Interviewer: The target is a DUF3958 family protein from Listeria fleischmannii, and the sequence used, which may be one domain of it, is: MVTWQELHEEEREWVAKVENNEFVQWKIEEIKEEYADHFGRSLRFIQRLEEQFHGHHHPHIYHQAMEEMIHHSRDMVYDLEYMQENLKRENVRFRQELDDISHHKRIVSYQEERGSRL
The starting design is a minibinder of 71 residues: MLRRVRRAAEAEKRLYRRVLESLEEDRAAGEGVDEEDIEILRRAISGDPSVDAGAYFLVAAVERLMRENGR

In silico complex, binder last:
Amino acid sequence: MVTWQELHEEEREWVAKVENNEFVQWKIEEIKEEYADHFGRSLRFIQRLEEQFHGHHHPHIYHQAMEEMIHHSRDMVYDLEYMQENLKRENVRFRQELDDISHHKRIVSYQEERGSRL
Amino acid sequence: MLRRVRRAAEAEKRLYRRVLESLEEDRAAGEGVDEEDIEILRRAISGDPSVDAGAYFLVAAVERLMRENGR
Repeated sequence: MVTWQELHEEEREWVAKVENNEFVQWKIEEIKEEYADHFGRSLRFIQRLEEQFHGHHHPHIYHQAMEEMIHHSRDMVYDLEYMQENLKRENVRFRQELDDISHHKRIVSYQEERGSRL
Repeated sequence: MLRRVRRAAEAEKRLYRRVLESLEEDRAAGEGVDEEDIEILRRAISGDPSVDAGAYFLVAAVERLMRENGR
């Protein structure tokens, strides 16, 4: 028979999992913002070089570089967003487990009170 | 999934190398190339996470985050 105290300890473990999940989600969003800043700075830098030089020895190098950077940035953001979506699904599952444990604690608490009154 | 993030960072590094090579050719041809621009590109290529917030820093940050949180 599962005791209220055993359920309480399990509940605390699930709370920690939810907190860790939300922390990781928050950090990935922060990393996405840092990458967006880097990408914007890199594009502006290469665009300035294009305007200045027109790629005298390689006529399209700066334009090609900007196009390739856009492509790579989309791949990177897609992978980060895929990780976030997995974490969001995990969050839903963890919170469902937490709700189930909270409900179970109320049932066991009622049963233990009835038993002590007998 | 982290392998694709790492590949993207490596491709970005190769891209910066091509831009640097073009800029160095312009300099050798007598064009007025700003030496600070050369230095910016060399730093971007270095991949040193402590110096640049570029793609290599991003890869290291993601890998550390997952490792430290049991993922």
Every structure discussed here is a computed model, and every effect on binding is read from a computed interface score, not from an experiment. The first substitution is E31->Y, in the loop after the binder's first helix. What does E31 do before the change?

Designer: The binder's E31 rests against the target's H56, in a loop rich in histidines. With tyrosine there, predicted binding is about the same, so E31 stays. Y31 touches H56 and also the neighboring H57. An aromatic ring can sit well beside histidines, but the extra contact seems to add little at this spot.

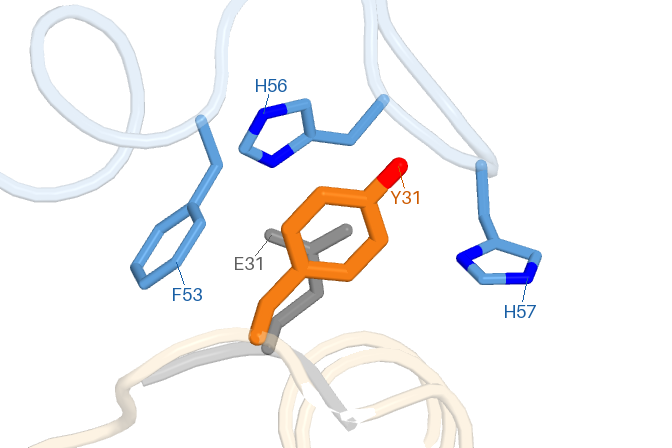
Close-up of E31->Y, with the old side chain gray, the new one orange and the target's F53, H56 and H57 blue. Throughout, dashed lines are the polar contacts of just the one model drawn; the discussion ignores those that don't recur across predictions.

Interviewer: Next is F57->Y, in the binder's third helix. It adds one hydroxyl group to the ring. What is F57 near?

Designer: Only the target's E34, and that contact is slight. The substitution leaves predicted binding essentially level, and the working design keeps F57. Y57 makes the same slight contact with E34. The likely reason is simple: a side chain that hardly meets the target has little to gain or lose from a hydroxyl.

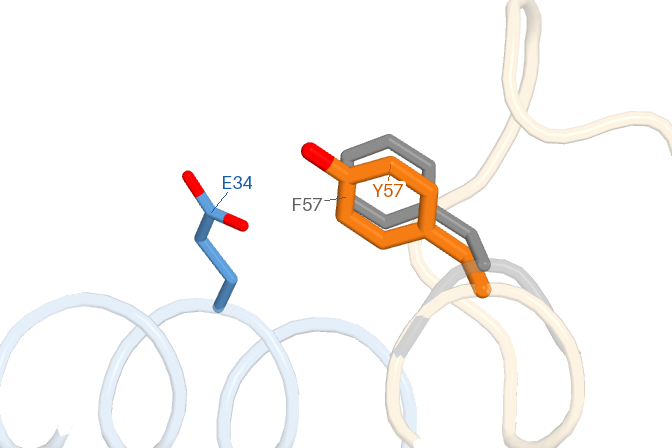
Close-up of F57->Y beside the target's E34.

Interviewer: Back to the loop, with E31->Q. This removes the negative charge and keeps nearly the same size. E31 still starts out against H56?

Designer: Yes, H56 is its one target contact. Again there is no real change in predicted binding, and E31 is retained. Q31 lets go of H56 and only brushes the target's F53. Since neither the charge nor the contact with H56 appears to matter much, this loop position looks tolerant.

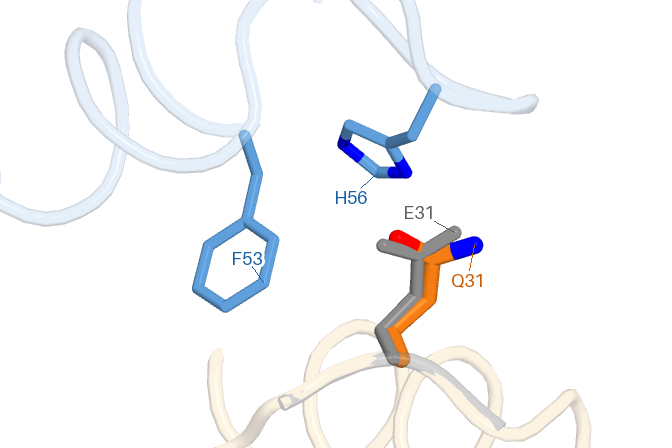
Close-up of E31->Q near the target's F53 and H56.

Interviewer: The next design carries two substitutions, D37->E in the second helix and A55->M in the third. What do the old residues contribute?

Designer: The binder's D37 forms a salt bridge with the target's R48 and lies against F45 and L49. A55 is small and only grazes H38 and M76. With both changes, predicted binding is much weaker, and neither is kept. The model no longer places the binder on the target with any confidence, so there are no new contacts to interpret. Both new side chains are longer than the old ones, which may crowd the interface, but the pair can't be split into separate effects.

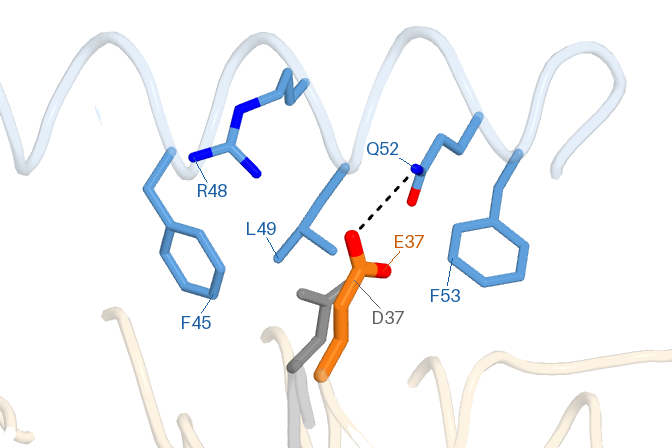
Close-up of D37->E, with the target's F45, R48, L49, Q52 and F53.

Interviewer: Now S22->M, a small polar residue exchanged for a long, greasy one in the first helix. What does S22 touch?

Designer: It sits against the target's I61. Predicted binding is weaker with methionine, so S22 remains. Oddly, M22 still touches I61 and adds H58. The contacts don't explain the loss; they only show that more contact at this position is not automatically an improvement.

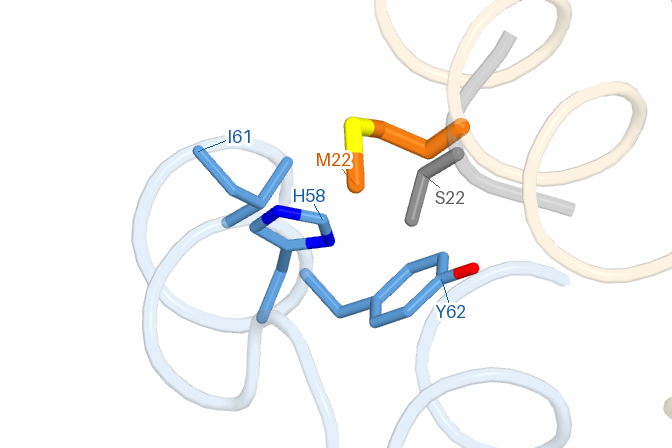
Close-up of S22->M, with the target's H58, I61 and Y62.

Interviewer: Two neighbors in the first helix change together next: A11->M and E12->D. One side chain grows, the other shortens.

Designer: A11 touches the target's H72. E12 hydrogen-bonds to H38 and also lies against H38 and M69. The double substitution comes out about even in predicted binding, and the working design is unchanged. M11 still meets H72, while D12 moves its hydrogen bond from H38 to H72. Aspartate keeps the acid group, which may be why a histidine partner is still available to it.

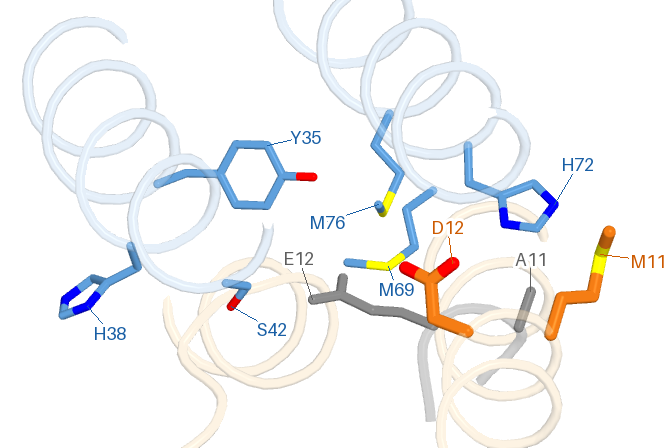
Close-up of A11->M and E12->D, with the target's Y35, H38, S42, M69, H72 and M76.

Interviewer: One turn earlier in that helix comes A8->V. What is alanine doing there?

Designer: Very little: A8 just grazes the target's H72 and M76. With valine, predicted binding is stronger, so V8 joins the working design and is carried into everything that follows. V8 makes firm contact with H72, D75 and M76. The gain probably comes from extra nonpolar bulk where alanine was too small to fill the space, even though L2 and R71 each lose a contact elsewhere.

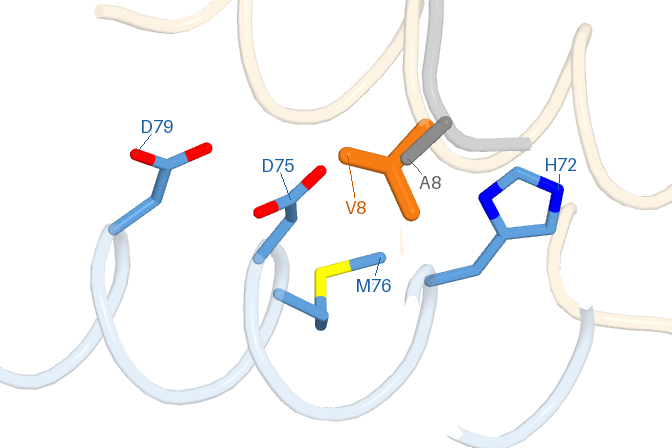
Close-up of A8->V, with the target's H72, D75, M76 and D79.

Interviewer: With V8 in place, the third helix gets N69->R, a neutral side chain swapped for a long, positive one.

Designer: The binder's N69 hydrogen-bonds to the target's N20 and touches N20 and V24. The arginine version is predicted to bind about as well as the working design, which therefore keeps N69. R69 gives up the hydrogen bond to N20, still touches V24, and forms a salt bridge with the target's E90. That looks like a trade of one polar interaction for another, and the binder's R71 already pairs with E90.

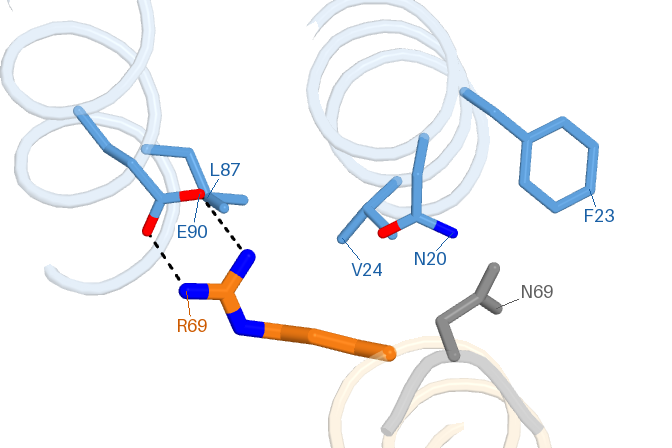
Close-up of N69->R, with the target's N20, F23, V24, L87 and E90.

Interviewer: Next, V33->E in the loop before the second helix, together with L65->M in the third helix.

Designer: V33 rests on the target's F53, and L65 on V24 and K27. Together the substitutions make predicted binding weaker, and both are dropped. M65 keeps its two contacts and adds I28, but E33 only skims F53, and L23 also loses its contact with F53. A charged side chain is a poor match for an aromatic ring, so V33->E is a reasonable suspect. The pairing leaves that unproven.

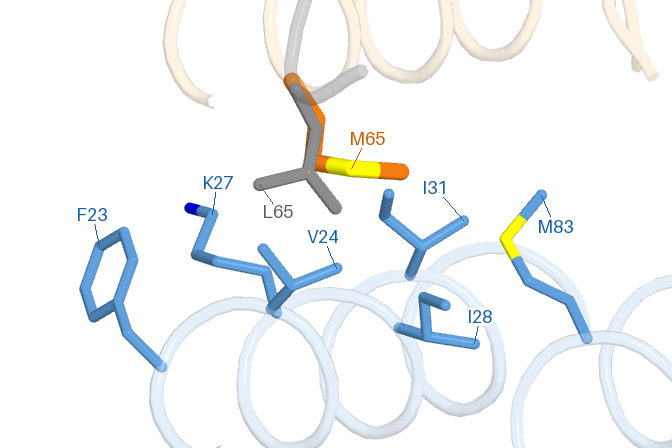
Close-up of L65->M, with the target's F23, V24, K27, I28, I31 and M83.

Interviewer: Then L58->H, also in the third helix. Leucine is greasy and histidine is polar. What does L58 hold on to?

Designer: The target's E34 and Y35. Even so, predicted binding hardly moves, and L58 stays. H58 touches E34, Y35 and H38, and its side chain hydrogen-bonds to the backbone of E34. Meanwhile the binder's E12 loses its hydrogen bond to H38. The new polar contact may roughly pay for the lost one and for the lost greasy surface.

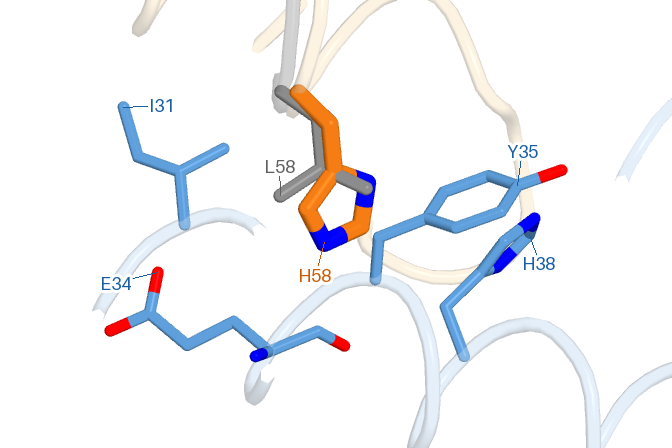
Close-up of L58->H, with the target's I31, E34, Y35 and H38.

Interviewer: The loop comes up again, as E31->V, this time with I40->T in the second helix.

Designer: In the working design E31 touches the target's F53 and H56, and I40 lies on F45. Predicted binding stays about where it was, so neither change is adopted. V31 barely reaches F53 and G55, while T40 still meets F45. Several neighbors, including L23 and V33, lose contacts with the target, so the contact list alone would not suggest an even result. It does fit the earlier signs that position 31 is forgiving.

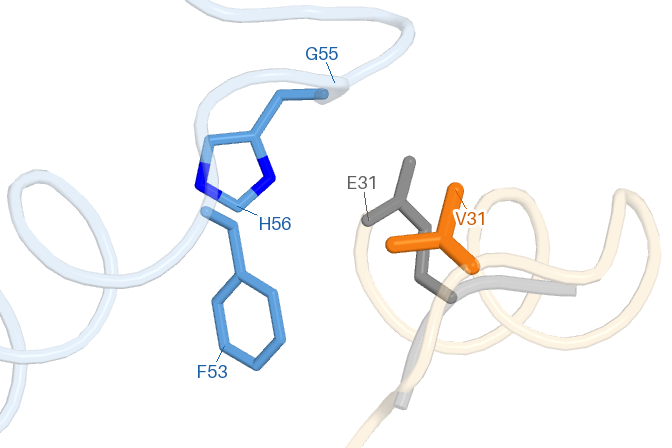
Close-up of E31->V, with the target's F53, G55 and H56.

Interviewer: Two phenylalanines arrive at once in the first helix: L15->F and D26->F.

Designer: L15 is nestled among the target's A65, E68 and M69. D26 hydrogen-bonds to Y62 and to the backbone of H56, and it touches F53. With both replaced, predicted binding is much weaker, and the working design keeps L15 and D26. F15 has the same three contacts as before, and F26 touches F53, H56, H57 and Y62. What disappears is D26's pair of hydrogen bonds, which a phenylalanine side chain can't make. That may be a large part of the loss, though the bulkier F15 could contribute too.

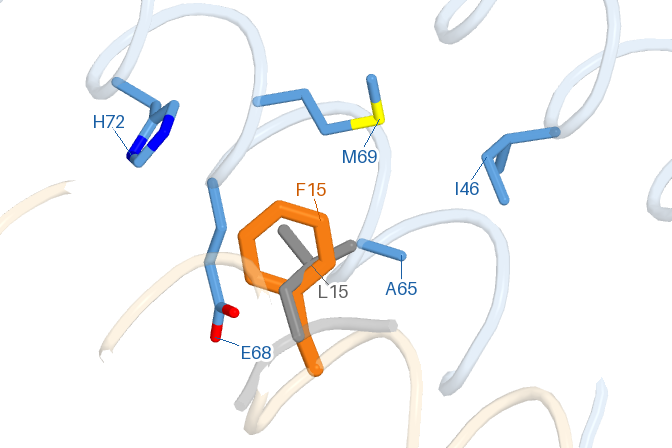
Close-up of L15->F, with the target's I46, A65, E68, M69 and H72.

Interviewer: Another pair: E12->S in the first helix and L58->F in the third.

Designer: E12 hydrogen-bonds to the target's H38 and touches M69; L58 touches E34 and Y35. The result is weaker predicted binding, and both old residues remain. F58 keeps its contacts and gains H38, but S12 merely grazes H72. Y16 also loses its contacts with S42 and M69. Serine is short and uncharged, so it may be unable to replace what glutamate does, although the two substitutions can't be judged separately.

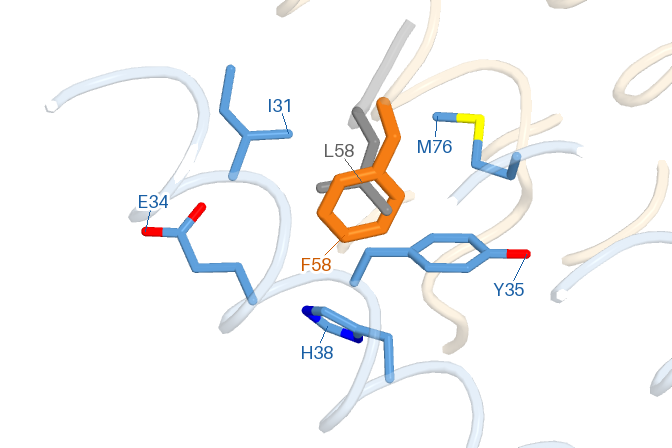
Close-up of L58->F, with the target's I31, E34, Y35, H38 and M76.

Interviewer: Position 8 returns, with V8->E, alongside L65->N. Both put a polar side chain where a greasy one was.

Designer: V8 sits against the target's H72, D75 and M76, and L65 against V24 and K27. Predicted binding drops sharply to much weaker, and V8 and L65 are both kept. E8 does hydrogen-bond to H72, but its negative charge lies close to the negative D75. N65 scarcely touches F23. Repulsion at one site and lost greasy contact at the other would both be expected to hurt; their shares are unknown.

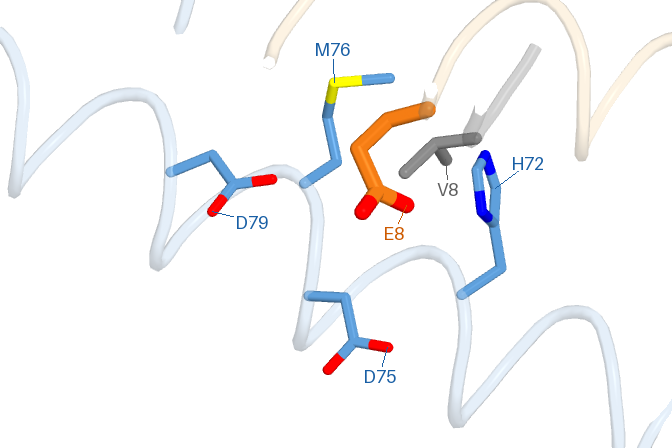
Close-up of V8->E, with the target's H72, D75, M76 and D79.

Interviewer: E12 is changed once more, to threonine, and D52->N comes with it, in the loop before the third helix.

Designer: E12 again has its hydrogen bond to the target's H38 and its contact with M69, while D52 only grazes R41. This design has weaker predicted binding, so E12 and D52 stay. N52 looks good by itself, with a hydrogen bond to H38 and contacts to H38 and R41. T12, however, is left with a faint touch on H72. The loss of the acid at position 12 may outweigh the gain at 52, but that is only an inference from a paired change.

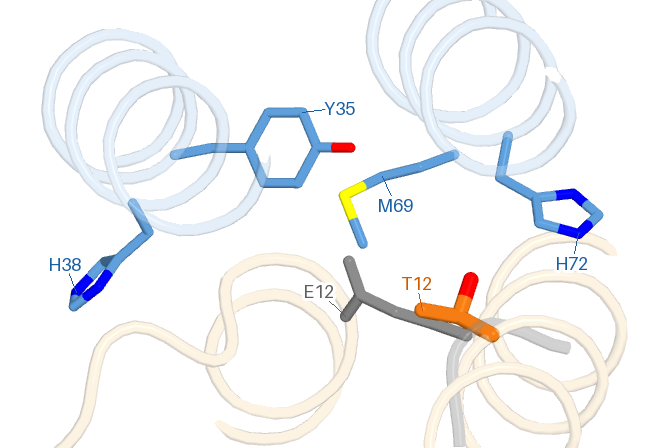
Close-up of E12->T, with the target's Y35, H38, M69 and H72.

Interviewer: Now a single substitution, L23->A in the first helix, which cuts a side chain down to almost nothing.

Designer: The binder's L23 lies against the target's L49 and F53. Trimmed to alanine, the design has much weaker predicted binding, and L23 is retained. A23 loses both contacts and only grazes Y62. Because nothing else was changed, the effect belongs to this position: the greasy bulk of leucine appears to matter a great deal here.

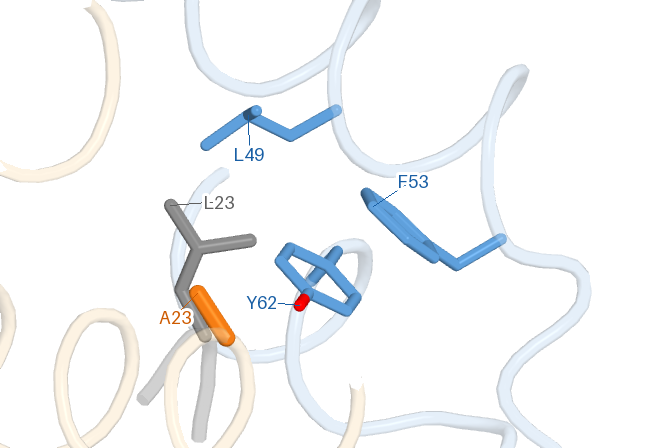
Close-up of L23->A, with the target's L49, F53 and Y62.

Interviewer: Two adjacent residues in the first helix change together: L15->I and Y16->F. What do they start with?

Designer: L15 touches the target's A65, E68 and M69. Y16 hydrogen-bonds to S42 and lies on M69. Predicted binding is stronger with the pair, so I15 and F16 enter the working design beside V8. I15 keeps the same three contacts. F16 has no hydroxyl and loses the hydrogen bond, but it touches S42, I46 and M69. A fully nonpolar ring may suit I46 and M69 better, though the two substitutions were never tested apart.

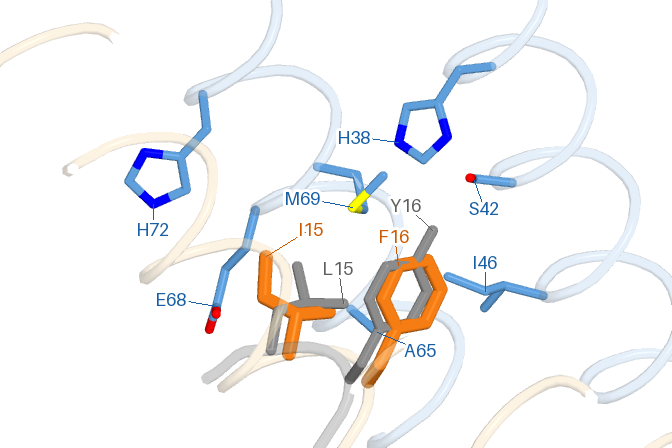
Close-up of L15->I and Y16->F, with the target's H38, S42, I46, A65, E68, M69 and H72.

Interviewer: On that updated design, A55->T and N69->R are made together in the third helix.

Designer: A55 slightly touches the target's H38. N69 hydrogen-bonds to N20 and touches N20, F23 and V24. Predicted binding is weaker, and neither substitution is carried forward. T55 has no steady contact with the target. R69 again exchanges the bond to N20 for a salt bridge with E90, while R71 loses its own hydrogen bond to N20. N69->R alone was about even earlier, which points some suspicion at A55->T, but the surrounding design had changed by then.

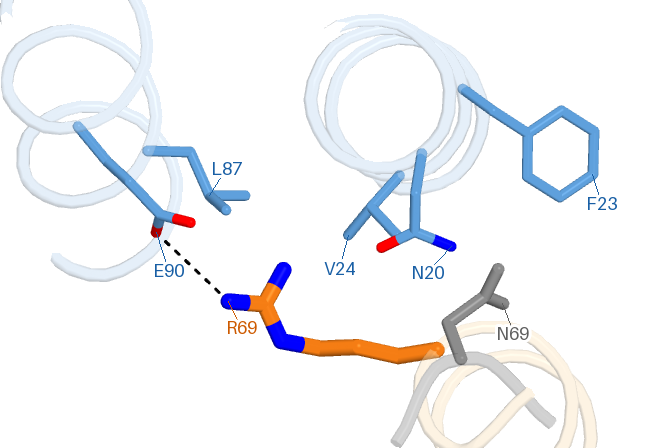
Close-up of N69->R in the updated design, with the target's N20, F23, V24, L87 and E90.

Interviewer: So which design is the overall best, and how does it compare with the start?

Designer: It is the one carrying A8->V, L15->I and Y16->F, and its predicted binding is much stronger than the starting design's. All three substitutions lie in the first helix.
The best design reads: MLRRVRRVAEAEKRIFRRVLESLEEDRAAGEGVDEEDIEILRRAISGDPSVDAGAYFLVAAVERLMRENGR

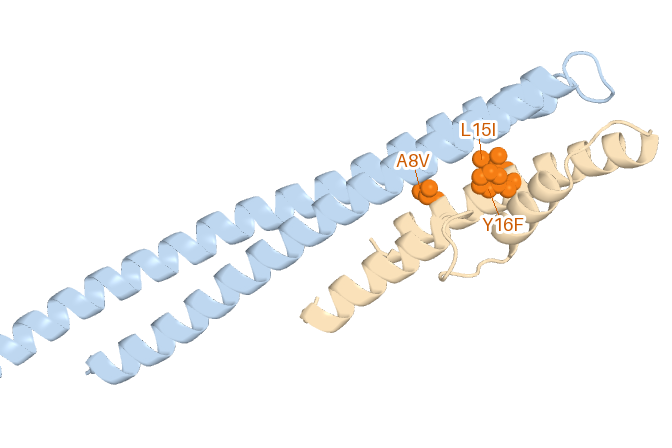
The whole final complex, with the target pale blue, the binder pale orange and the side chains that differ from the start shown as orange spheres.

Interviewer: What does this target want from a binder?

Designer: Above all, the predictions favor a first helix with a well-fitted greasy face. Position 23 needs a leucine-sized nonpolar side chain against L49 and F53; alanine is far too small. Position 8 favors valine over alanine beside H72 and M76, and a negative charge near D75 looks risky. Isoleucine at 15 and phenylalanine at 16 work as a pair against A65, M69 and I46.

Polar groups matter around that face. An acid at position 12 can reach the target's histidines: aspartate held level, while serine and threonine appeared only in weaker pairs. D26, with its hydrogen bonds, and D37, facing R48, also look worth keeping, though each was tested only alongside another change.

In the third helix, leucine at 65 is the cautious choice, since both replacements came in weaker pairs. Position 58 accepts histidine as well as leucine, and 69 accepts asparagine or, by itself, arginine. Loop position 31 tolerates much. What the predictions advise against is bulk added for its own sake, as S22->M shows, and charge or polarity placed where the target offers a greasy surface.